Target, the UPF0122 protein EDC37_107132 from Pectinatus: MLDNFLRLSMLFDFYGALLTEKQQDCLRMHLYQDLSLSEIASLMNISRQAAYDTLHRCEIILENYEMRLNAVEKNKLFRESLKKILTDVESLRENFQVEKLDNVETKIKKMLNC

Starting binder, a nanobody (VHH): QWQLVESGGGLVQAGGSLRLSCTASGFTISSYIMGWYRQTAGNEREWVALITPRGRIYYADSVKGRFTISRDNAKNTVYLQMNSLKPEDTAVYYCTAVKLEYGGFLGTQYWGQGTPVTVSS

Modelled complex:
Amino acid sequence: MLDNFLRLSMLFDFYGALLTEKQQDCLRMHLYQDLSLSEIASLMNISRQAAYDTLHRCEIILENYEMRLNAVEKNKLFRESLKKILTDVESLRENFQVEKLDNVETKIKKMLNC
Amino acid sequence: QWQLVESGGGLVQAGGSLRLSCTASGFTISSYIMGWYRQTAGNEREWVALITPRGRIYYADSVKGRFTISRDNAKNTVYLQMNSLKPEDTAVYYCTAVKLEYGGFLGTQYWGQGTPVTVSS
């Protein structure tokens, strides 16, 4: 469930502008205002089922964009690589090792080819 | 400087109970989604439970009915009560804090260092 919150928030960061304004409002209530389905339904003057259906449809739409564009996954991989590079750089500051310098160079070259 | 510190892990017999605590410093948990993950050697971290700022609670299917998450904003602490423990619950348990924010590409998720839990048969 937390993974679904985090993933939906990342999908919304990248693709949320492509949703309708009503869909965006529903997602903001769910993700950033921490409102329950019943609270969202009350504020939007819709049934609880309609609020659920809207959030579910938004998730499907956003996942379809990610399947085509892969922006979230690429961002995750990019950030993971940067963290590994930072760790190697910090190690070199304390104890220089040619192997770690080679690892940093290789990781940077790989990211630039992506 | 922010920090999440877990405690309460240890060795327990199958069927036993443990209560994990996670205390935050450097930030106030009241506006954060607080959660627990666990990790066994060679595997990715597995989500266990979460509690939202307004108190909505979710559990992984594997722990439903056995684990209880709670928060105490006055103590800046989140808890995981683990009952009816099984050997497959053996893992390092990590506390995490997440504040969802639109337009953030930061991946801002705070992690504790973990507390090991071993459930013997």
């Amino acid at each position: 469930m937390l993974d679904n919150f985090l993933r939906l928030s990342m999908l919304f960061d990248f693709y949320g502008a492509l949703l309708t304004e009503k869909q965006q409002d529903c997602l903001r209530m769910h993700l950033y205002q921490d409102l329950s389905l019943s609270e969202i339904a009350s504020l939007m003057n819709i049934s609880r089922q309609a609020a659920y259906d809207t959030l579910h449809r938004c998730e499907i739409i956003l996942e379809n964009y990610e399947m085509r564009l892969n922006a979230v996954e690429k961002n995750k991989l990019f950030r993971e690589s940067l963290k590994k590079i930072l760790t190697d750089v910090e190690s070199l500051r304390e104890n220089f090792q040619v192997e770690k310098l080679d690892n940093v160079e290789t990781k940077i070259k790989k990211m630039l080819n992506c | 400087q922010w920090q999440l510190v877990e405690s309460g892990g240890g060795l327990v017999q199958a069927g036993g109970s443990l209560r994990l605590s996670c205390t935050a410093s450097g930030f106030t948990i009241s506006s954060y989604i607080m959660g627990w993950y666990r990790q066994t050697a060679g595997n990715e971290r597995e989500w266990v439970a979460l509690i939202t700022p307004r108190g909505r609670i979710y559990y992984a299917d594997s722990v439903k009915g056995r684990f209880t998450i709670s928060r105490d904003n006055a103590k800046n602490t989140v808890y995981l009560q683990m009952n009816s423990l099984k050997p497959e619950d053996t893992a390092v348990y990590y506390c995490t804090a997440v504040k969802l924010e639109y337009g953030g590409f930061l991946g801002t998720q705070y992690w504790g260092q973990g507390t090991p839990v071993t459930v013997s048969s």

The site is mostly helical. It includes a hydrophobic patch at target Met1, Leu2, Phe5 and Leu6, a nearby Asp13, and an acidic region around Asp34 and Glu39. The binder covers the patch with residues such as Trp47, Leu50 and Val98, faces the acidic region with CDR2, and lays CDR3 across target Phe12, Asp13 and Tyr32. Numbering is sequential along each chain, with no antibody scheme. All structures and binding outcomes here are predictions, unsupported by experimental measurement.

The first candidate carries the swap R56F in CDR2, and predicted binding is far weaker. Binder Arg56 lies against target Asp34 and Ser36, forming a salt bridge with Asp34. With phenylalanine, the binder cannot be placed reliably, probably because an uncharged ring cannot pair with the acid. The starting design remains the current lead.

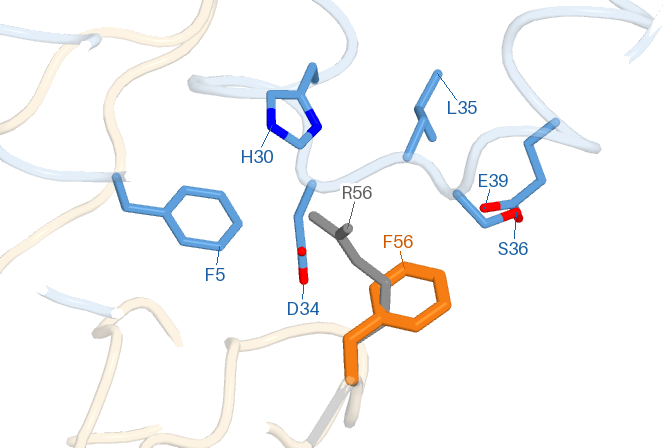
R56F laid onto the earlier pose, with the old side chain gray, the new one orange and target residues, including Asp34, Ser36 and Glu39, blue. In every panel, a dashed line is a polar contact in that particular model; a bond that most other predictions lack is treated as absent in the text.

With F105Y in CDR3, predicted affinity increases. Binder Phe105 only grazes target Asp13 and Arg79, whereas tyrosine rests against Met10. Binder Arg56 also gains contact with target Leu35 and a hydrogen bond to the backbone of His30. The added hydroxyl has no evident partner, so the benefit may come from better overall seating. This candidate becomes the current lead.

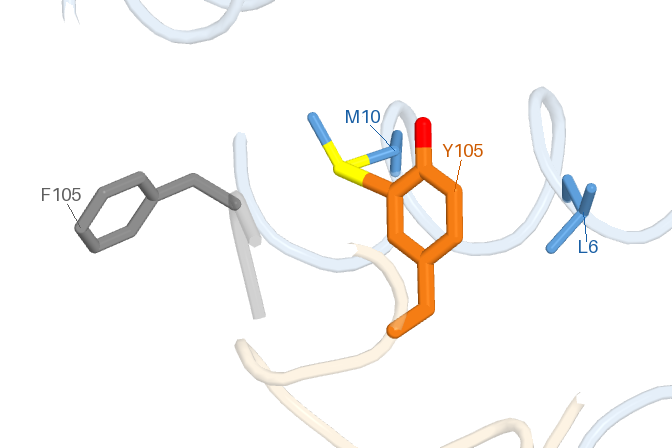
F105Y beside target Leu6 and Met10, with the old binder laid onto the new pose.

R56S makes predicted binding far weaker and is dropped. In the current lead, Arg56 reaches target His30, Asp34, Leu35 and Ser36; serine yields no dependable arrangement. Since both a large ring and a small polar group fail, the position seems to need arginine's reach and charge.

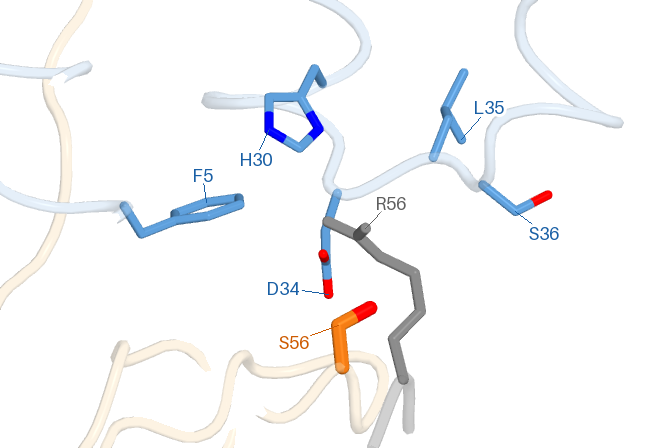
R56S with target Phe5, His30, Asp34, Leu35 and Ser36.

P53N, also in CDR2, sharply decreases predicted affinity. Binder Pro53 hardly meets target Asp34, yet asparagine leaves the binder's placement uncertain. Direct contact explains little here. Proline restricts the backbone and may hold the loop in shape for its neighbours, and it stays.

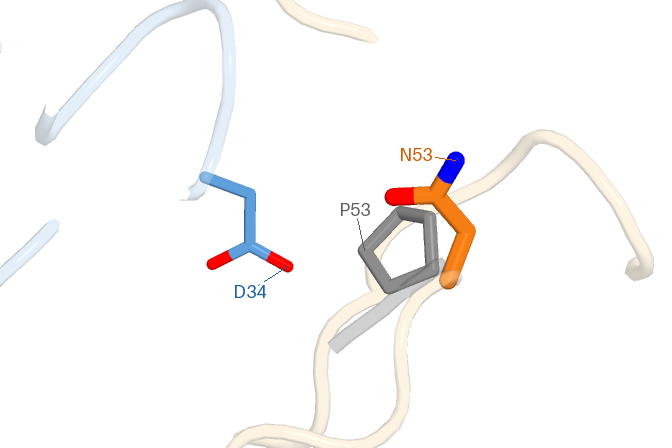
P53N next to target Asp34.

Predicted binding is weaker with Q109F in CDR3. Phenylalanine turns a marginal contact with target Leu6 into real packing, but the binder shifts. Its Leu50 gains Leu6, while its Leu100 leaves target Leu31 and Tyr32, and its Gly103 loses a backbone hydrogen bond to target Asp13. Binder Asp61 also approaches the like charge of target Asp3. These costs apparently outweigh the gain, and Gln109 is kept.

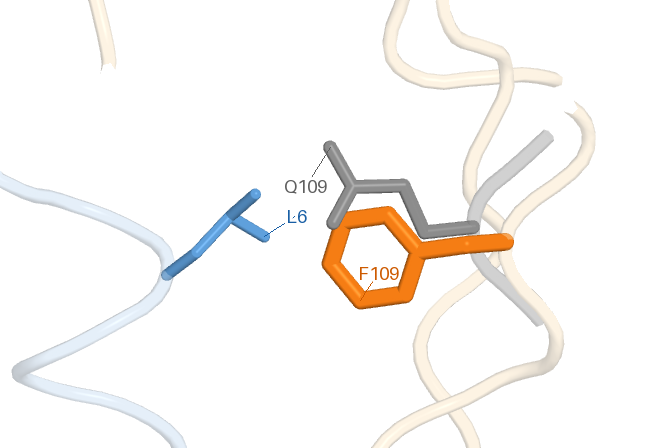
Q109F next to target Leu6.

For R54H in CDR2, predicted affinity decreases greatly. Binder Arg54 makes backbone-mediated hydrogen bonds with target Asp34 and a salt bridge with Glu39. Histidine is shorter and mostly neutral, and may anchor this version of the binder poorly, though no trustworthy complex emerges to show how. The current lead stands.

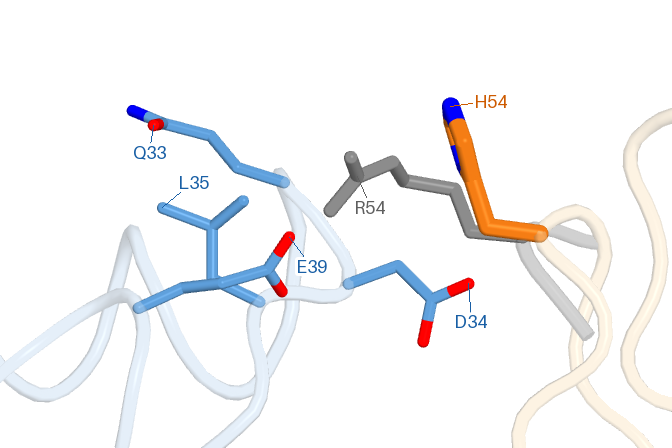
R54H laid onto the earlier pose, with target Gln33, Asp34, Leu35 and Glu39.

The CDR3 swap G103E gives much weaker predicted binding and is discarded. Binder Gly103 hydrogen-bonds through its backbone to target Asp13, while the glutamate candidate finds no convincing fit. An acid beside that aspartate could repel it, and any side chain could crowd the turn.

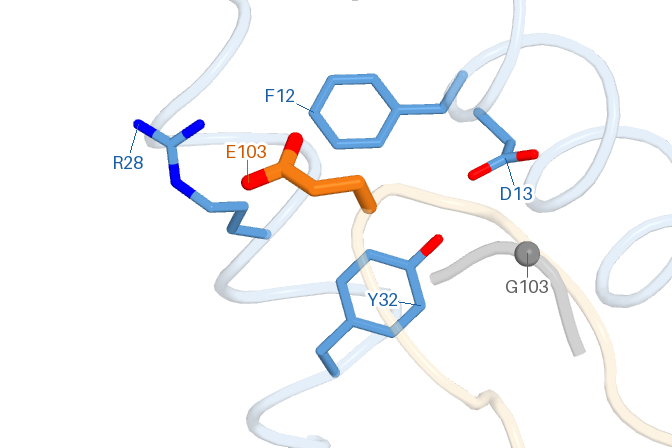
G103E laid onto the earlier pose, with target Phe12, Asp13, Arg28 and Tyr32.

Nearby, E101I decreases predicted affinity. Binder Glu101 brushes target Ser9 and Tyr32, and isoleucine makes no lasting contact. Such faint interactions do not readily explain the loss. Glu101 stays.

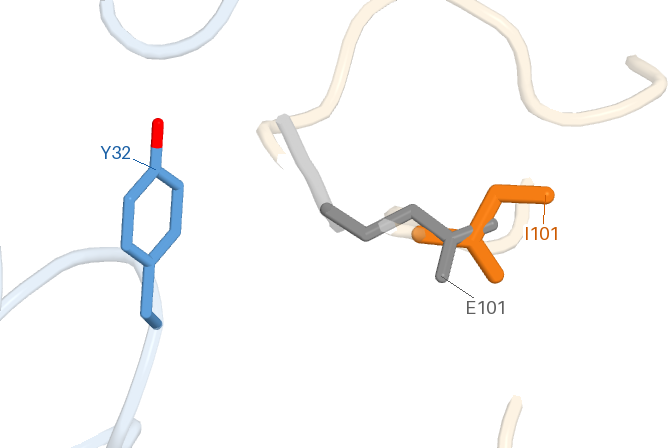
E101I near target Tyr32.

With G107P in CDR3, predicted binding is stronger. Glycine has no consistent partner, but the proline ring settles against target Leu6 and Met10. Binder Leu106 gains contact with target Asn75, although binder Leu100 loses target Leu31. Proline plausibly helps by covering hydrophobic surface and stiffening a glycine-rich loop. The current lead now carries F105Y and G107P.

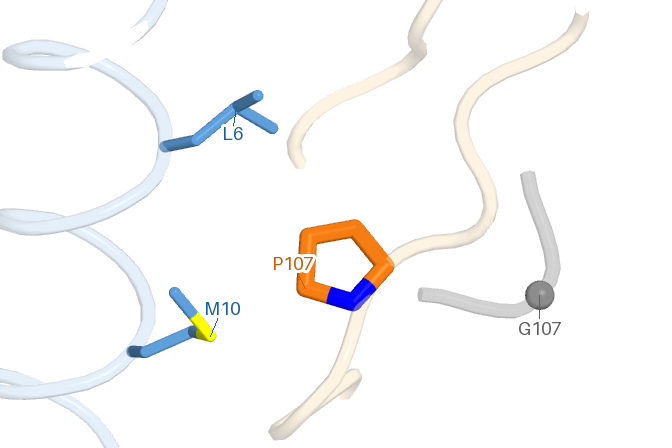
G107P beside target Leu6 and Met10, with the old binder laid onto the new pose.

The reversal Y105F leaves predicted affinity about the same. In the current lead, Tyr105 now lies against target Asp13 and Phe14 and hydrogen-bonds to Asp13 through its backbone. Phenylalanine does likewise, suggesting that the hydroxyl is dispensable in this setting. Tyr105 is retained.

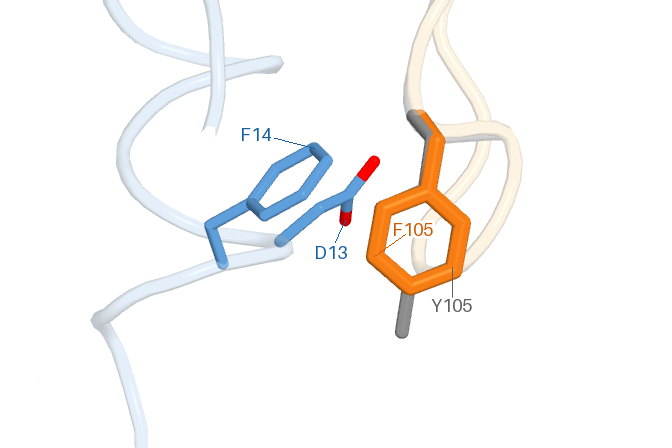
Y105F with target Asp13 and Phe14.

R54Y makes predicted binding far weaker and is set aside. Tyrosine touches target Gln33 and Asp34 but loses arginine's hydrogen bonds with Asp34 and its salt bridge to Glu39. Binder Arg56 picks up Glu39 while leaving target Leu35, and binder Tyr58 and Pro107 lose target Phe5 and Leu6, respectively. The bulky ring seems to disturb both the local hydrogen bonds and more distant packing.

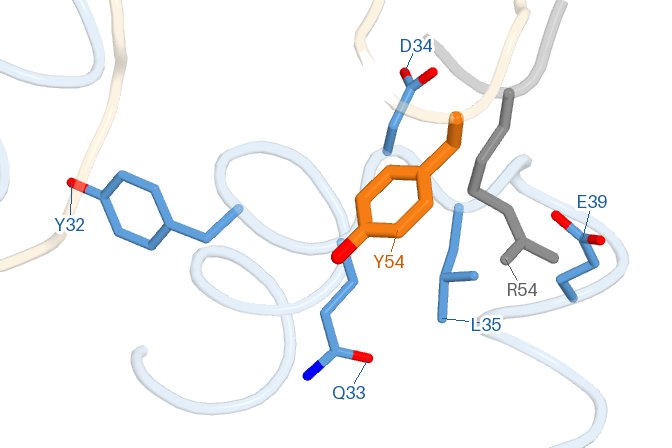
R54Y with target Tyr32, Gln33, Asp34, Leu35 and Glu39.

Predicted affinity increases with G104S in CDR3. Binder Gly104 has a backbone hydrogen bond to target Asp13, whereas serine only skims Asp13 and Arg79. Binder Leu100 regains target Leu31 but loses Ser9, and binder Leu106 loses target Met10 and Asn75. These contacts do not account for the gain, although serine might usefully limit the loop's flexibility. G104S joins the current lead.

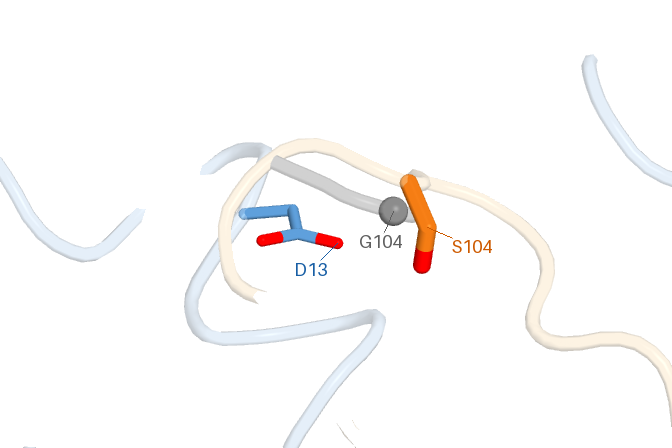
G104S near target Asp13.

Y105K weakens predicted binding. Lysine gives up tyrosine's packing against target Asp13 and Phe14, along with the backbone hydrogen bond, and scarcely reaches Asp13. New contacts from binder Tyr37 to target Leu2 and from binder Leu100 to target Ser9 do not compensate. A ring appears more useful here than a charge opposite the aspartate, and Tyr105 stays.

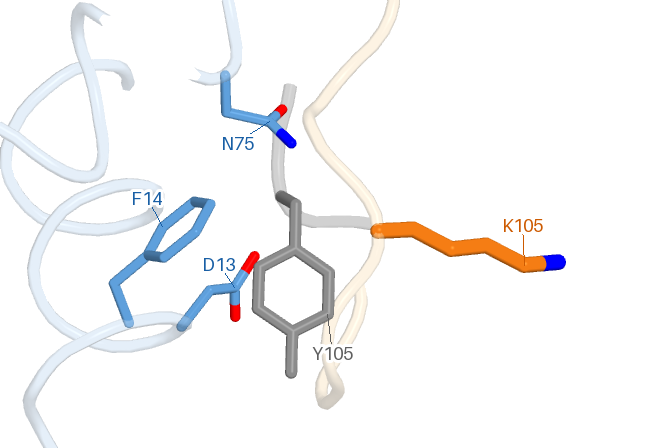
Y105K with target Asp13, Phe14 and Asn75.

E101I, repeated on the current lead, leaves predicted binding essentially unchanged. Both side chains sit at the fringe of target Asp13 and Tyr32. Binder Tyr37 gains target Leu2, and the backbone of binder Tyr105 bonds to target Asn75. The earlier penalty thus seems to depend on the surrounding loop, which has since acquired Pro107 and Ser104. The swap is not adopted.

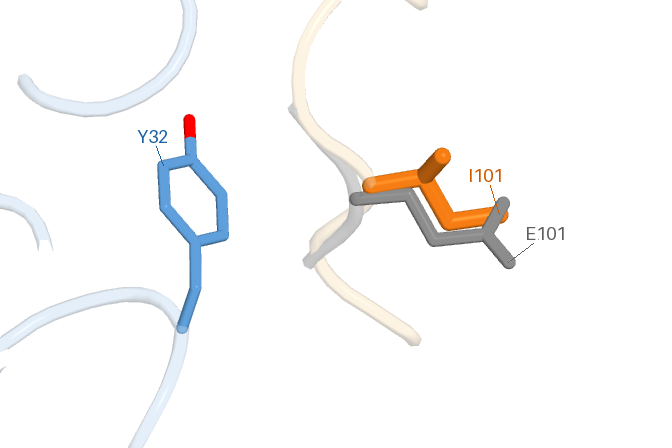
E101I beside target Tyr32.

Predicted affinity holds about level when Y105F is repeated. Either ring lies against target Asp13 and Phe14 with the same backbone hydrogen bond, and binder Tyr37 gains target Leu2. Set beside the lysine result, this points to the aromatic ring as the useful feature. The current lead keeps tyrosine.

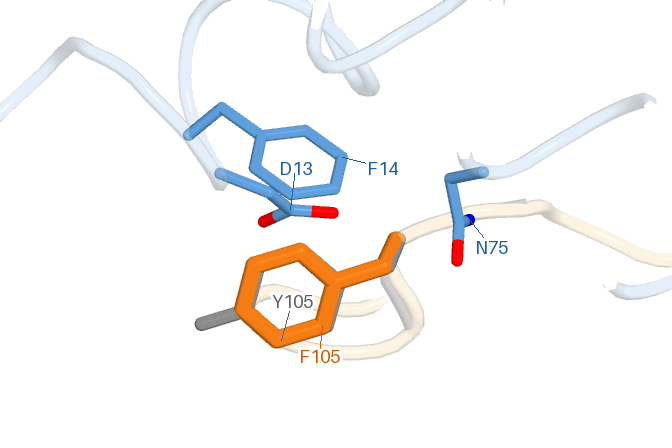
Y105F with target Asp13, Phe14 and Asn75.

R54H, made on the current lead, leaves predicted binding about the same. Histidine lacks the salt bridge to target Glu39 but keeps the hydrogen bonds with Asp34 and adds one to the backbone of Gln33. Binder Arg56 gains contact with target Phe5 and a hydrogen bond to His30. Compared with tyrosine, this suggests that the hydrogen bonds matter more than the charge. Histidine's earlier failure may reflect a binder less well secured by CDR3. Arg54 is retained.

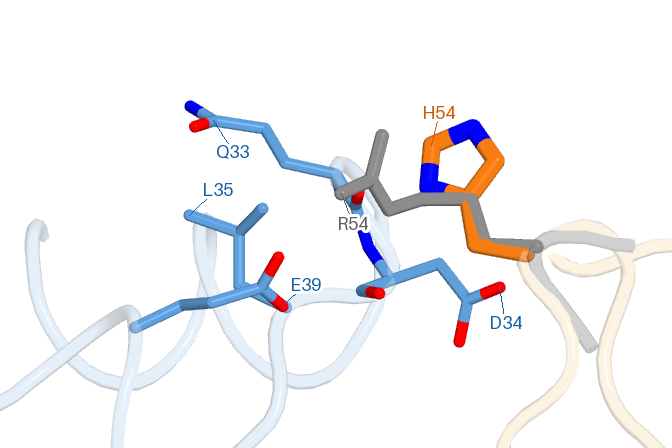
R54H with target Gln33, Asp34, Leu35 and Glu39.

With Y102S in CDR3, predicted affinity is little changed. Binder Tyr102 rests on target Phe12 and Tyr32, while serine keeps only Tyr32. A new backbone hydrogen bond from binder Ser104 to target Asp13 may offset the loss. The swap is not carried forward.

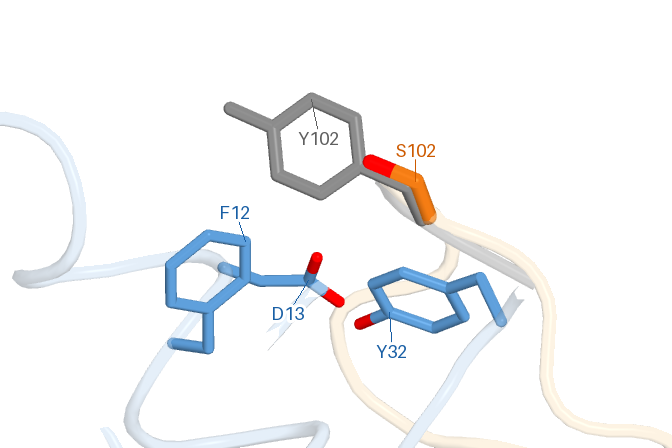
Y102S with target Phe12, Asp13 and Tyr32.

The best design overall combines G104S, F105Y and G107P. Its predicted binding is far stronger than that of the start, and its interface is modelled with confidence.

Final sequence: QWQLVESGGGLVQAGGSLRLSCTASGFTISSYIMGWYRQTAGNEREWVALITPRGRIYYADSVKGRFTISRDNAKNTVYLQMNSLKPEDTAVYYCTAVKLEYGSYLPTQYWGQGTPVTVSS

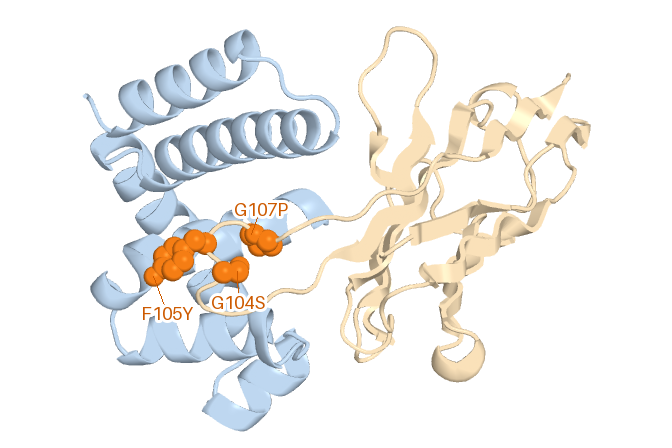
The final complex, with the target pale blue, the binder pale orange and the side chains from G104S, F105Y and G107P as orange spheres.

For this target, the predictions favor a binder that covers the hydrophobic patch while gripping Asp34 and Asp13 with polar contacts. Binder Ile33, Trp47, Leu50, Tyr58, Val98 and Leu100 supply the nonpolar cover, though none was varied, and Pro107 extends it across target Leu6 and Met10. Around target Asp34, where binder Thr52 also hydrogen-bonds, they favor Arg56, Pro53 and a residue at 54 that preserves the hydrogen bonds. Arginine is the dependable choice there, with histidine tolerated only after the later CDR3 swaps.

Near target Asp13, the favored binder has glycine at 103, serine at 104 and an aromatic ring at 105, while 101 and 102 allow some latitude in the final loop. The predictions disfavor replacing Arg56 or Pro53, and placing tyrosine at 54, glutamate at 103 or lysine at 105. They also count against phenylalanine at 109, where a local packing gain comes with a shift of the whole binder.